Client: The target is a BLUF domain-containing protein from Alphaproteobacteria: MVLHRVVYASQPFGFDQAMLNGILADARRCNARDDITGALICRADLYLQWLEGPEPAVRGAYARIARDHRHLGVRCLLEGSVDERLFPNWAMRDDPARSWIWSPDEIAAGTMELASEADIIAVFARIAAEPV

The starting design is a 94-residue minibinder: GVREIIRKIGRAKSRRERRKYLRELRRESPKAYIIAEAFLEGSSIDDVPFSEEDIELAKALHLAMRPYLYRHPKKLKQFQRGAPKMLRQYERNQ

This is the structural model for those sequences.
Amino acid sequence: MVLHRVVYASQPFGFDQAMLNGILADARRCNARDDITGALICRADLYLQWLEGPEPAVRGAYARIARDHRHLGVRCLLEGSVDERLFPNWAMRDDPARSWIWSPDEIAAGTMELASEADIIAVFARIAAEPV
Amino acid sequence: GVREIIRKIGRAKSRRERRKYLRELRRESPKAYIIAEAFLEGSSIDDVPFSEEDIELAKALHLAMRPYLYRHPKKLKQFQRGAPKMLRQYERNQ
Repeated sequence: MVLHRVVYASQPFGFDQAMLNGILADARRCNARDDITGALICRADLYLQWLEGPEPAVRGAYARIARDHRHLGVRCLLEGSVDERLFPNWAMRDDPARSWIWSPDEIAAGTMELASEADIIAVFARIAAEPV
Repeated sequence: GVREIIRKIGRAKSRRERRKYLRELRRESPKAYIIAEAFLEGSSIDDVPFSEEDIELAKALHLAMRPYLYRHPKKLKQFQRGAPKMLRQYERNQ
């Protein structure tokens, strides 16, 4: 089966635990329904998300995400076919801020938008390799 | 229009310049001004009905202010407290 993968970044529109819990609950429910797996990195200045699954499902999820009022500035960093899932056991793995992911200063400077495909994949591959 | 004034607010180099554009915004759209003041100064929006267009204006303000907000964590937190209130008001009226 051919899998589709999208990586996008956005900025939170509101950021507190209740907001995050609602986003994660919605993501986990919809992803389990649609055979989507992935990870969401959550910071006050950044959402960064990997979505993988059947192509129509991933495209539909991304369209809904782009319309979601709980964030702004949604932009696709990476999209294409993949041979296997990176997060096969996670409807949505949530991950707090990490020191080795782009800093707030780097995000402000646009450094993430200049990253190669390999750099973006490496961020999520490292997350997938780390224990929960 | 309103979006142009919001961009000027985001590019303002002083508090005096930003207040100038806020007054301009108030003349152009009293509701856009209420939204901008709620996010910039923390004023109440508990009883204000919001449309989808109002949410998009608040997001436009957020984007315009992004360089400032990265340098002023207290203002970022203020913006982040305002958005859940606005979204709750919007959802109540749907």

Where do they meet?

Consultant: Binder helices 4 and 5, with Phe39 from helix 3, lie mainly against the target loops carrying Phe13 and His69. All structures and outcomes here are computed, not measured. Each step edits the template, meaning the best binder so far.

Client: First, p.Tyr70Phe. This helix 4 tyrosine rests on target Ile107 and Ala108. How should the variant rank in predicted binding?

Consultant: About level, so the template stands. Phenylalanine keeps those contacts and adds target Asp45, suggesting the hydroxyl is dispensable.

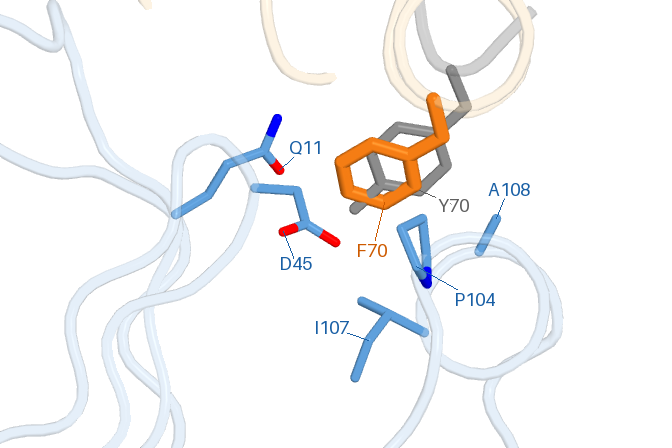
p.Tyr70Phe near target Asp45, Ile107 and Ala108, with the old side chain gray, the new one orange and target residues blue. The close-ups each come from a single predicted structure, whose polar contacts are dashed; the text follows the consensus of the predictions, so the two can differ.

Client: In helix 4, Glu52 touches target His69, and His62 touches target Phe13 and Leu72. Would you expect p.Glu52Lys+p.His62Phe to loosen the hold?

Consultant: Yes, the modelled hold loosens, so we drop both. Lys52 still meets His69, while Phe62 trades Phe13 for target Gln11. Binder Lys59 also loses its hydrogen bond to the target's Asp68 backbone. Either edit could be responsible.

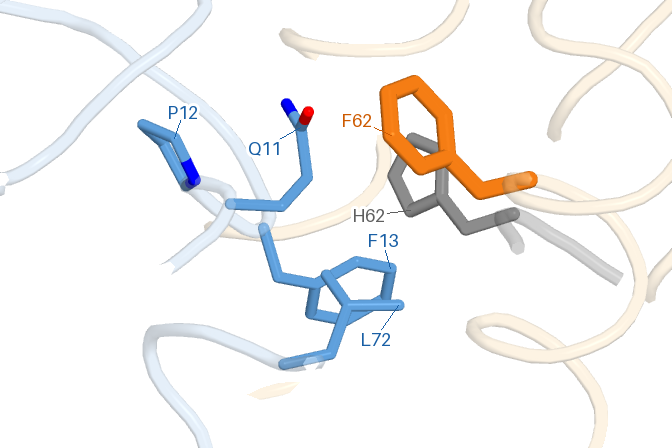
p.His62Phe with target Gln11, Phe13 and Leu72.

Client: I'm planning p.Met86Tyr in helix 5, where methionine only grazes target Phe13. What happens to binding?

Consultant: Predicted binding decreases sharply, so methionine stays. Tyrosine finds no lasting target contact. Its bulk may disturb neighboring side chains, but the contacts don't explain so large a loss.

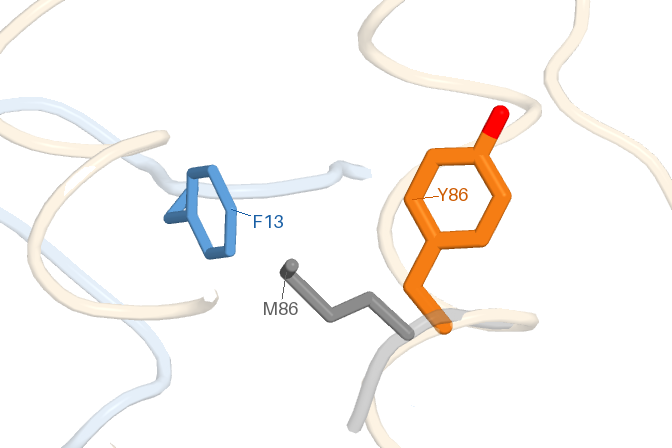
p.Met86Tyr with target Phe13.

Client: Tyr90 in helix 5 leans on target His69. Describe the change in predicted affinity from p.Tyr90His.

Consultant: Predicted affinity holds roughly steady, and we keep tyrosine. The smaller ring only brushes His69, and binder Glu52 loses touch with it, so those contacts seem secondary.

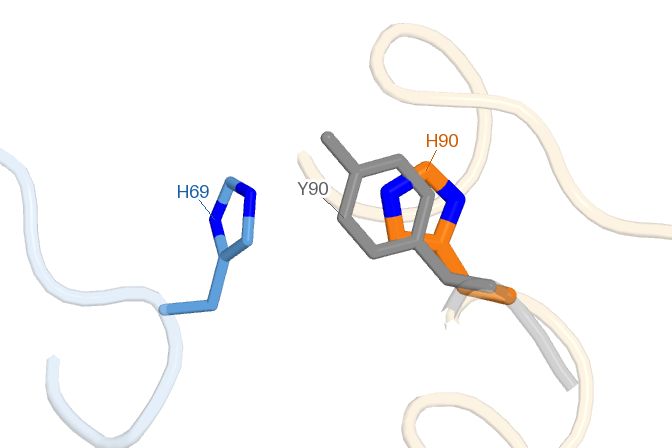
p.Tyr90His with target His69.

Client: Ile55 in helix 4 also sits against target His69. How does p.Ile55Ser change affinity?

Consultant: It probably lowers it greatly, with no reliable binding pose predicted. Small, polar serine presumably cannot replace the hydrophobic surface supporting that histidine ring. Isoleucine stays.

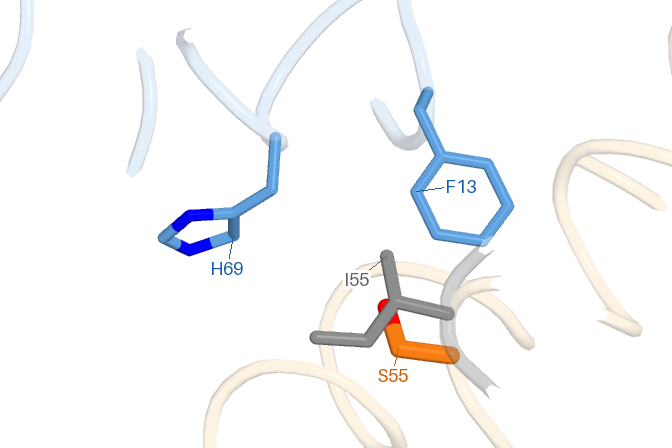
p.Ile55Ser with target Phe13 and His69.

Client: Does p.Ile55Glu, at that same contact with His69, strengthen the hold?

Consultant: No, predicted binding gets far weaker, again without a dependable pose, so we discard it. Glutamate is longer than serine but charged, which suggests this spot needs nonpolar bulk.

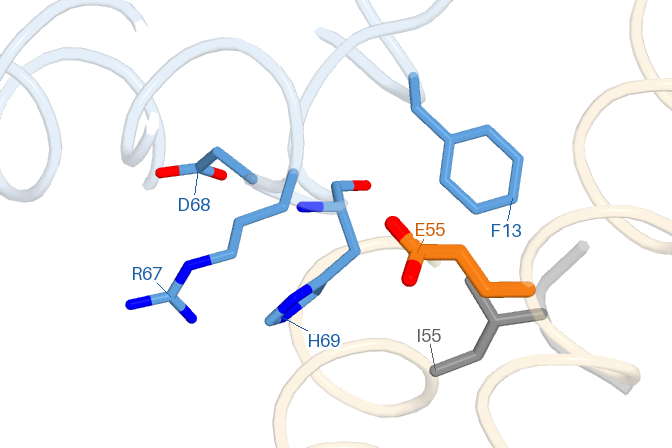
p.Ile55Glu with target Phe13, Asp68 and His69.

Client: Leu76 in helix 5 has no consistent target contact. Where should p.Leu76Phe rank in predicted binding?

Consultant: Above the template, which it replaces. Phe76 lies against target Asp45, so the larger ring probably fills space that leucine leaves open. That apparently outweighs losing binder Lys59's bond to the Asp68 backbone and binder Gln80's contact with target Phe15.

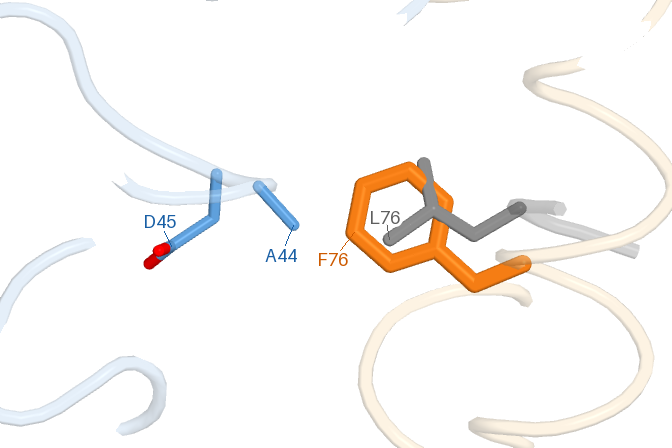
p.Leu76Phe with target Ala44 and Asp45.

Client: Gln80 in helix 5 touches target Gly14 and hydrogen-bonds to the target's Ala44 backbone. Would you expect p.Gln80Ile to loosen the hold?

Consultant: Yes, it loosens in the prediction, so glutamine stays. Isoleucine only skims target Gly14 and Phe15. It has less reach and no amide for that hydrogen bond, which likely explains the loss.

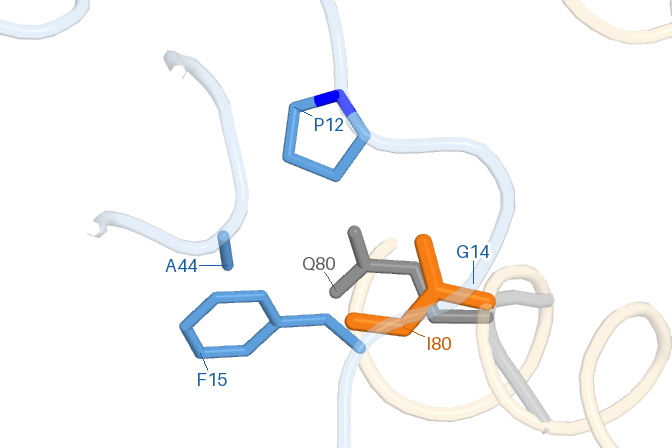
p.Gln80Ile with target Gly14, Phe15 and Ala44.

Client: Pro84 in helix 5 rests on target Met19. What happens to binding if I introduce p.Pro84Thr?

Consultant: Predicted binding stays about the same, and the template is unchanged. Threonine hydrogen-bonds to the target's Phe15 backbone, but the Met19 contact goes, and binder Phe39 leaves target Phe13. Gains and losses may cancel.

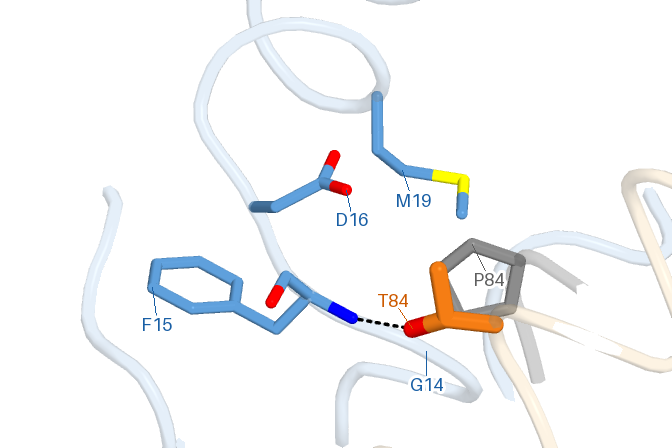
p.Pro84Thr with target Phe15 and Met19.

Client: Ile55 supports target His69, and Ala83 in helix 5 touches target Phe13. What does p.Ile55Lys+p.Ala83Asp do to predicted affinity?

Consultant: It falls steeply, with no convincing pose, and neither edit is kept. Both put charge at nonpolar contacts. Replacing Ile55 alone has already proved as damaging in the predictions, so Asp83 cannot be judged separately.

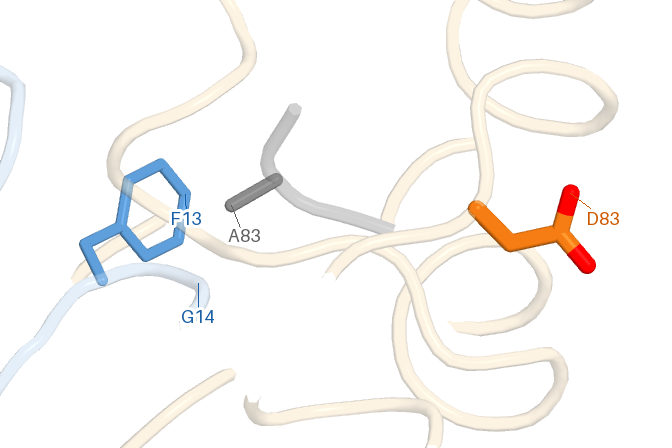
p.Ala83Asp, overlaid on the template's pose, with target Phe13 and Gly14.

Client: Arg66 in helix 4 hydrogen-bonds to target Gln11, while Leu87 in helix 5 contacts target Phe13, His69 and Arg70. How does p.Arg66Lys+p.Leu87Tyr change affinity?

Consultant: The prediction lowers it greatly, so both are dropped. Lys66 touches Gln11 without the hydrogen bond, and Tyr87 keeps His69 and Arg70 but loses Phe13. Lysine's shorter reach or tyrosine's fit could be the cause.

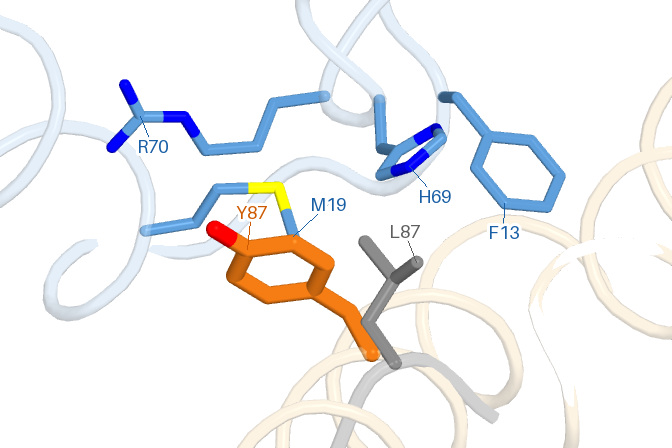
p.Leu87Tyr with target Phe13, His69 and Arg70.

Client: Asn93, at the end of helix 5, makes no lasting target contact. Does p.Asn93Ser strengthen the hold?

Consultant: No, predicted binding stays roughly where it is, and we retain asparagine. Serine also stays clear of the target, so this position probably matters little.

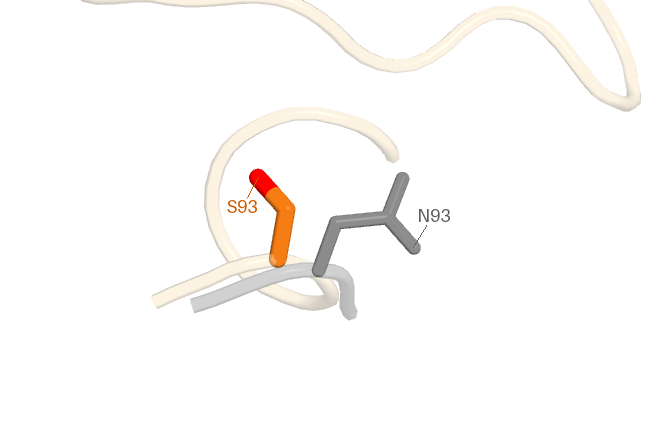
p.Asn93Ser, with no target residue near enough to draw.

Client: Back to Ala83, against target Phe13. How should p.Ala83Met rank in predicted binding?

Consultant: Far below the template, so we leave it out. Methionine touches target Phe13 and Gly14, but binder Phe39 loses Phe13 and binder Lys59 loses its bond to the target's His69 backbone. The long, nonpolar chain may disturb the packing while offering no good hydrogen bond in return.

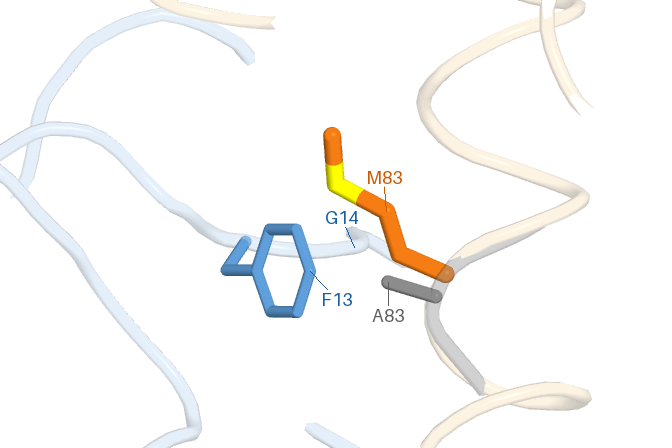
p.Ala83Met with target Phe13 and Gly14.

Client: Would you expect p.Gln80Pro, at the residue meeting target Gly14 and Ala44, to loosen the hold?

Consultant: Yes, the predicted hold loosens drastically, and no credible pose emerges. Like isoleucine, proline cannot make the hydrogen bond to Ala44, and it may also distort helix 5. Glutamine stays.

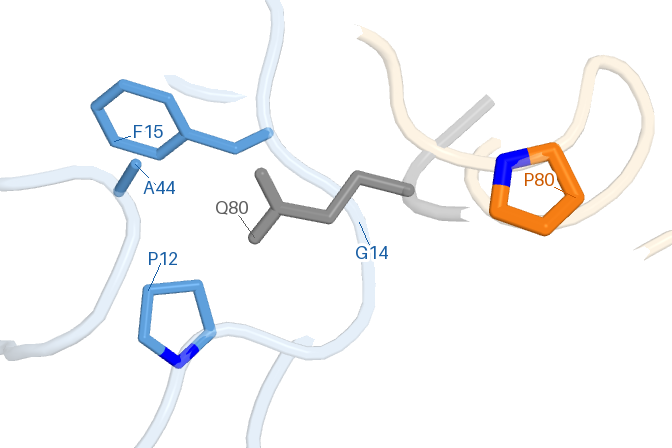
p.Gln80Pro, overlaid on the template's pose, with target Gly14 and Ala44.

Client: I'm planning p.Phe76Arg, where the ring lies against target Asp45. What happens to binding?

Consultant: Predicted binding drops steeply, with no trustworthy pose, so Phe76 remains. Arginine might seem a natural partner for aspartate, but this spot appears to reward a ring's packing more than an opposite charge.

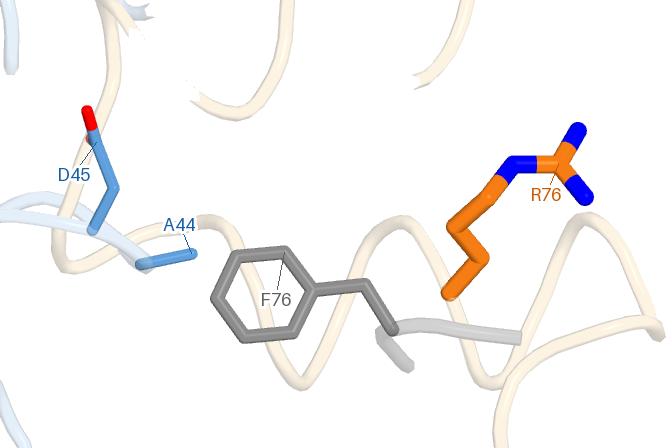
p.Phe76Arg, overlaid on the template's pose, with target Ala44 and Asp45.

Client: Ala83 touches target Phe13, and Pro84 touches target Met19. Describe the change in predicted affinity from p.Ala83Gln+p.Pro84Asn.

Consultant: Predicted affinity rises, and this becomes the template. Gln83 lies against target Phe13 and Gly14 and hydrogen-bonds to the Gly14 backbone. Asn84 touches Gly14 and hydrogen-bonds to the target's Phe15 backbone and Asp16. Binder Lys59 loses its bond to the His69 backbone. Amides can both donate and accept hydrogen bonds, which probably suits this loop's exposed polar groups, though neither edit can take the credit alone.

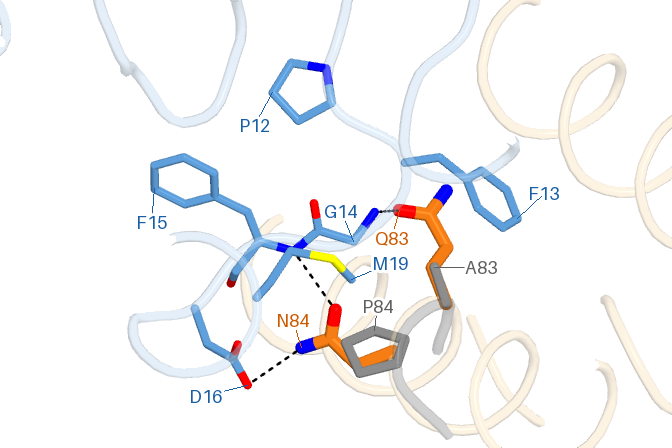
p.Ala83Gln+p.Pro84Asn with target Phe13, Gly14, Phe15 and Asp16.

Client: Leu87 contacts target Phe13, His69 and Arg70. How does p.Leu87Phe change affinity?

Consultant: It probably leaves it about unchanged, so leucine stays. The ring swaps Phe13 for target Met19, and binder Arg88 forms a salt bridge with target Asp16, while binder Lys59 loses its bond to the target's His71 backbone. These shifts seem to balance.

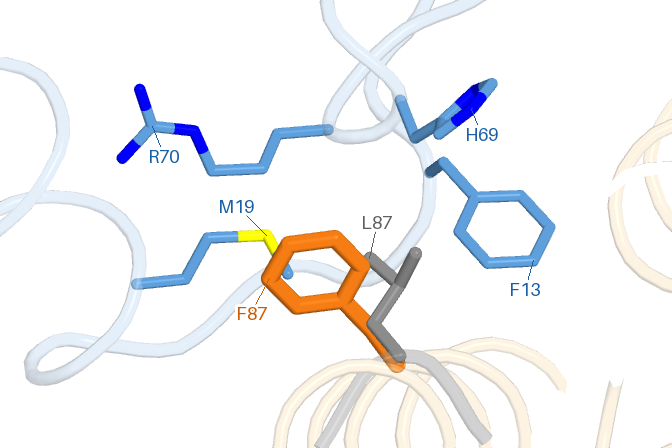
p.Leu87Phe with target Phe13, Met19, His69 and Arg70.

Client: Which design is best overall?

Consultant: The one carrying p.Leu76Phe+p.Ala83Gln+p.Pro84Asn. Its predicted binding is far better than the starting design's, and its interface is modelled with confidence. Its sequence is: GVREIIRKIGRAKSRRERRKYLRELRRESPKAYIIAEAFLEGSSIDDVPFSEEDIELAKALHLAMRPYLYRHPKKFKQFQRGQNKMLRQYERNQ

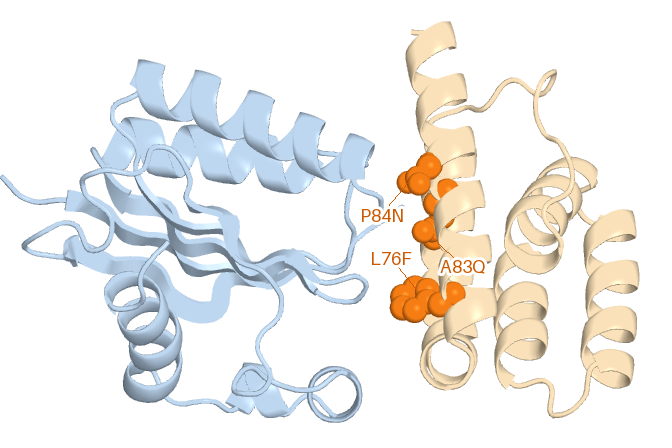
The final complex, with the target pale blue, the binder pale orange and side chains that differ from the start as orange spheres.

Client: What does this target want from a binder?

Consultant: The predictions favor close packing around target Phe13 and His69, edged by hydrogen bonds to the loops. On the binder, that means hydrophobic Ile55 against His69, an aromatic ring at 76 against Asp45, and Gln80 reaching the Ala44 backbone. They also favor Gln83 and Asn84 together along the target's Gly14 to Asp16 stretch.

Binder Phe39, Ala58, Lys59 and Leu87 surround Phe13, and binder Arg66 bonds to target Gln11, though their individual worth is unsettled. Binder positions 70, 87 and 90 tolerate the aromatic replacements tried singly, and 93 tolerates serine.

The predictions argue against polar or charged residues at binder position 55, arginine at 76, isoleucine or proline at 80, methionine at 83 and tyrosine at 86.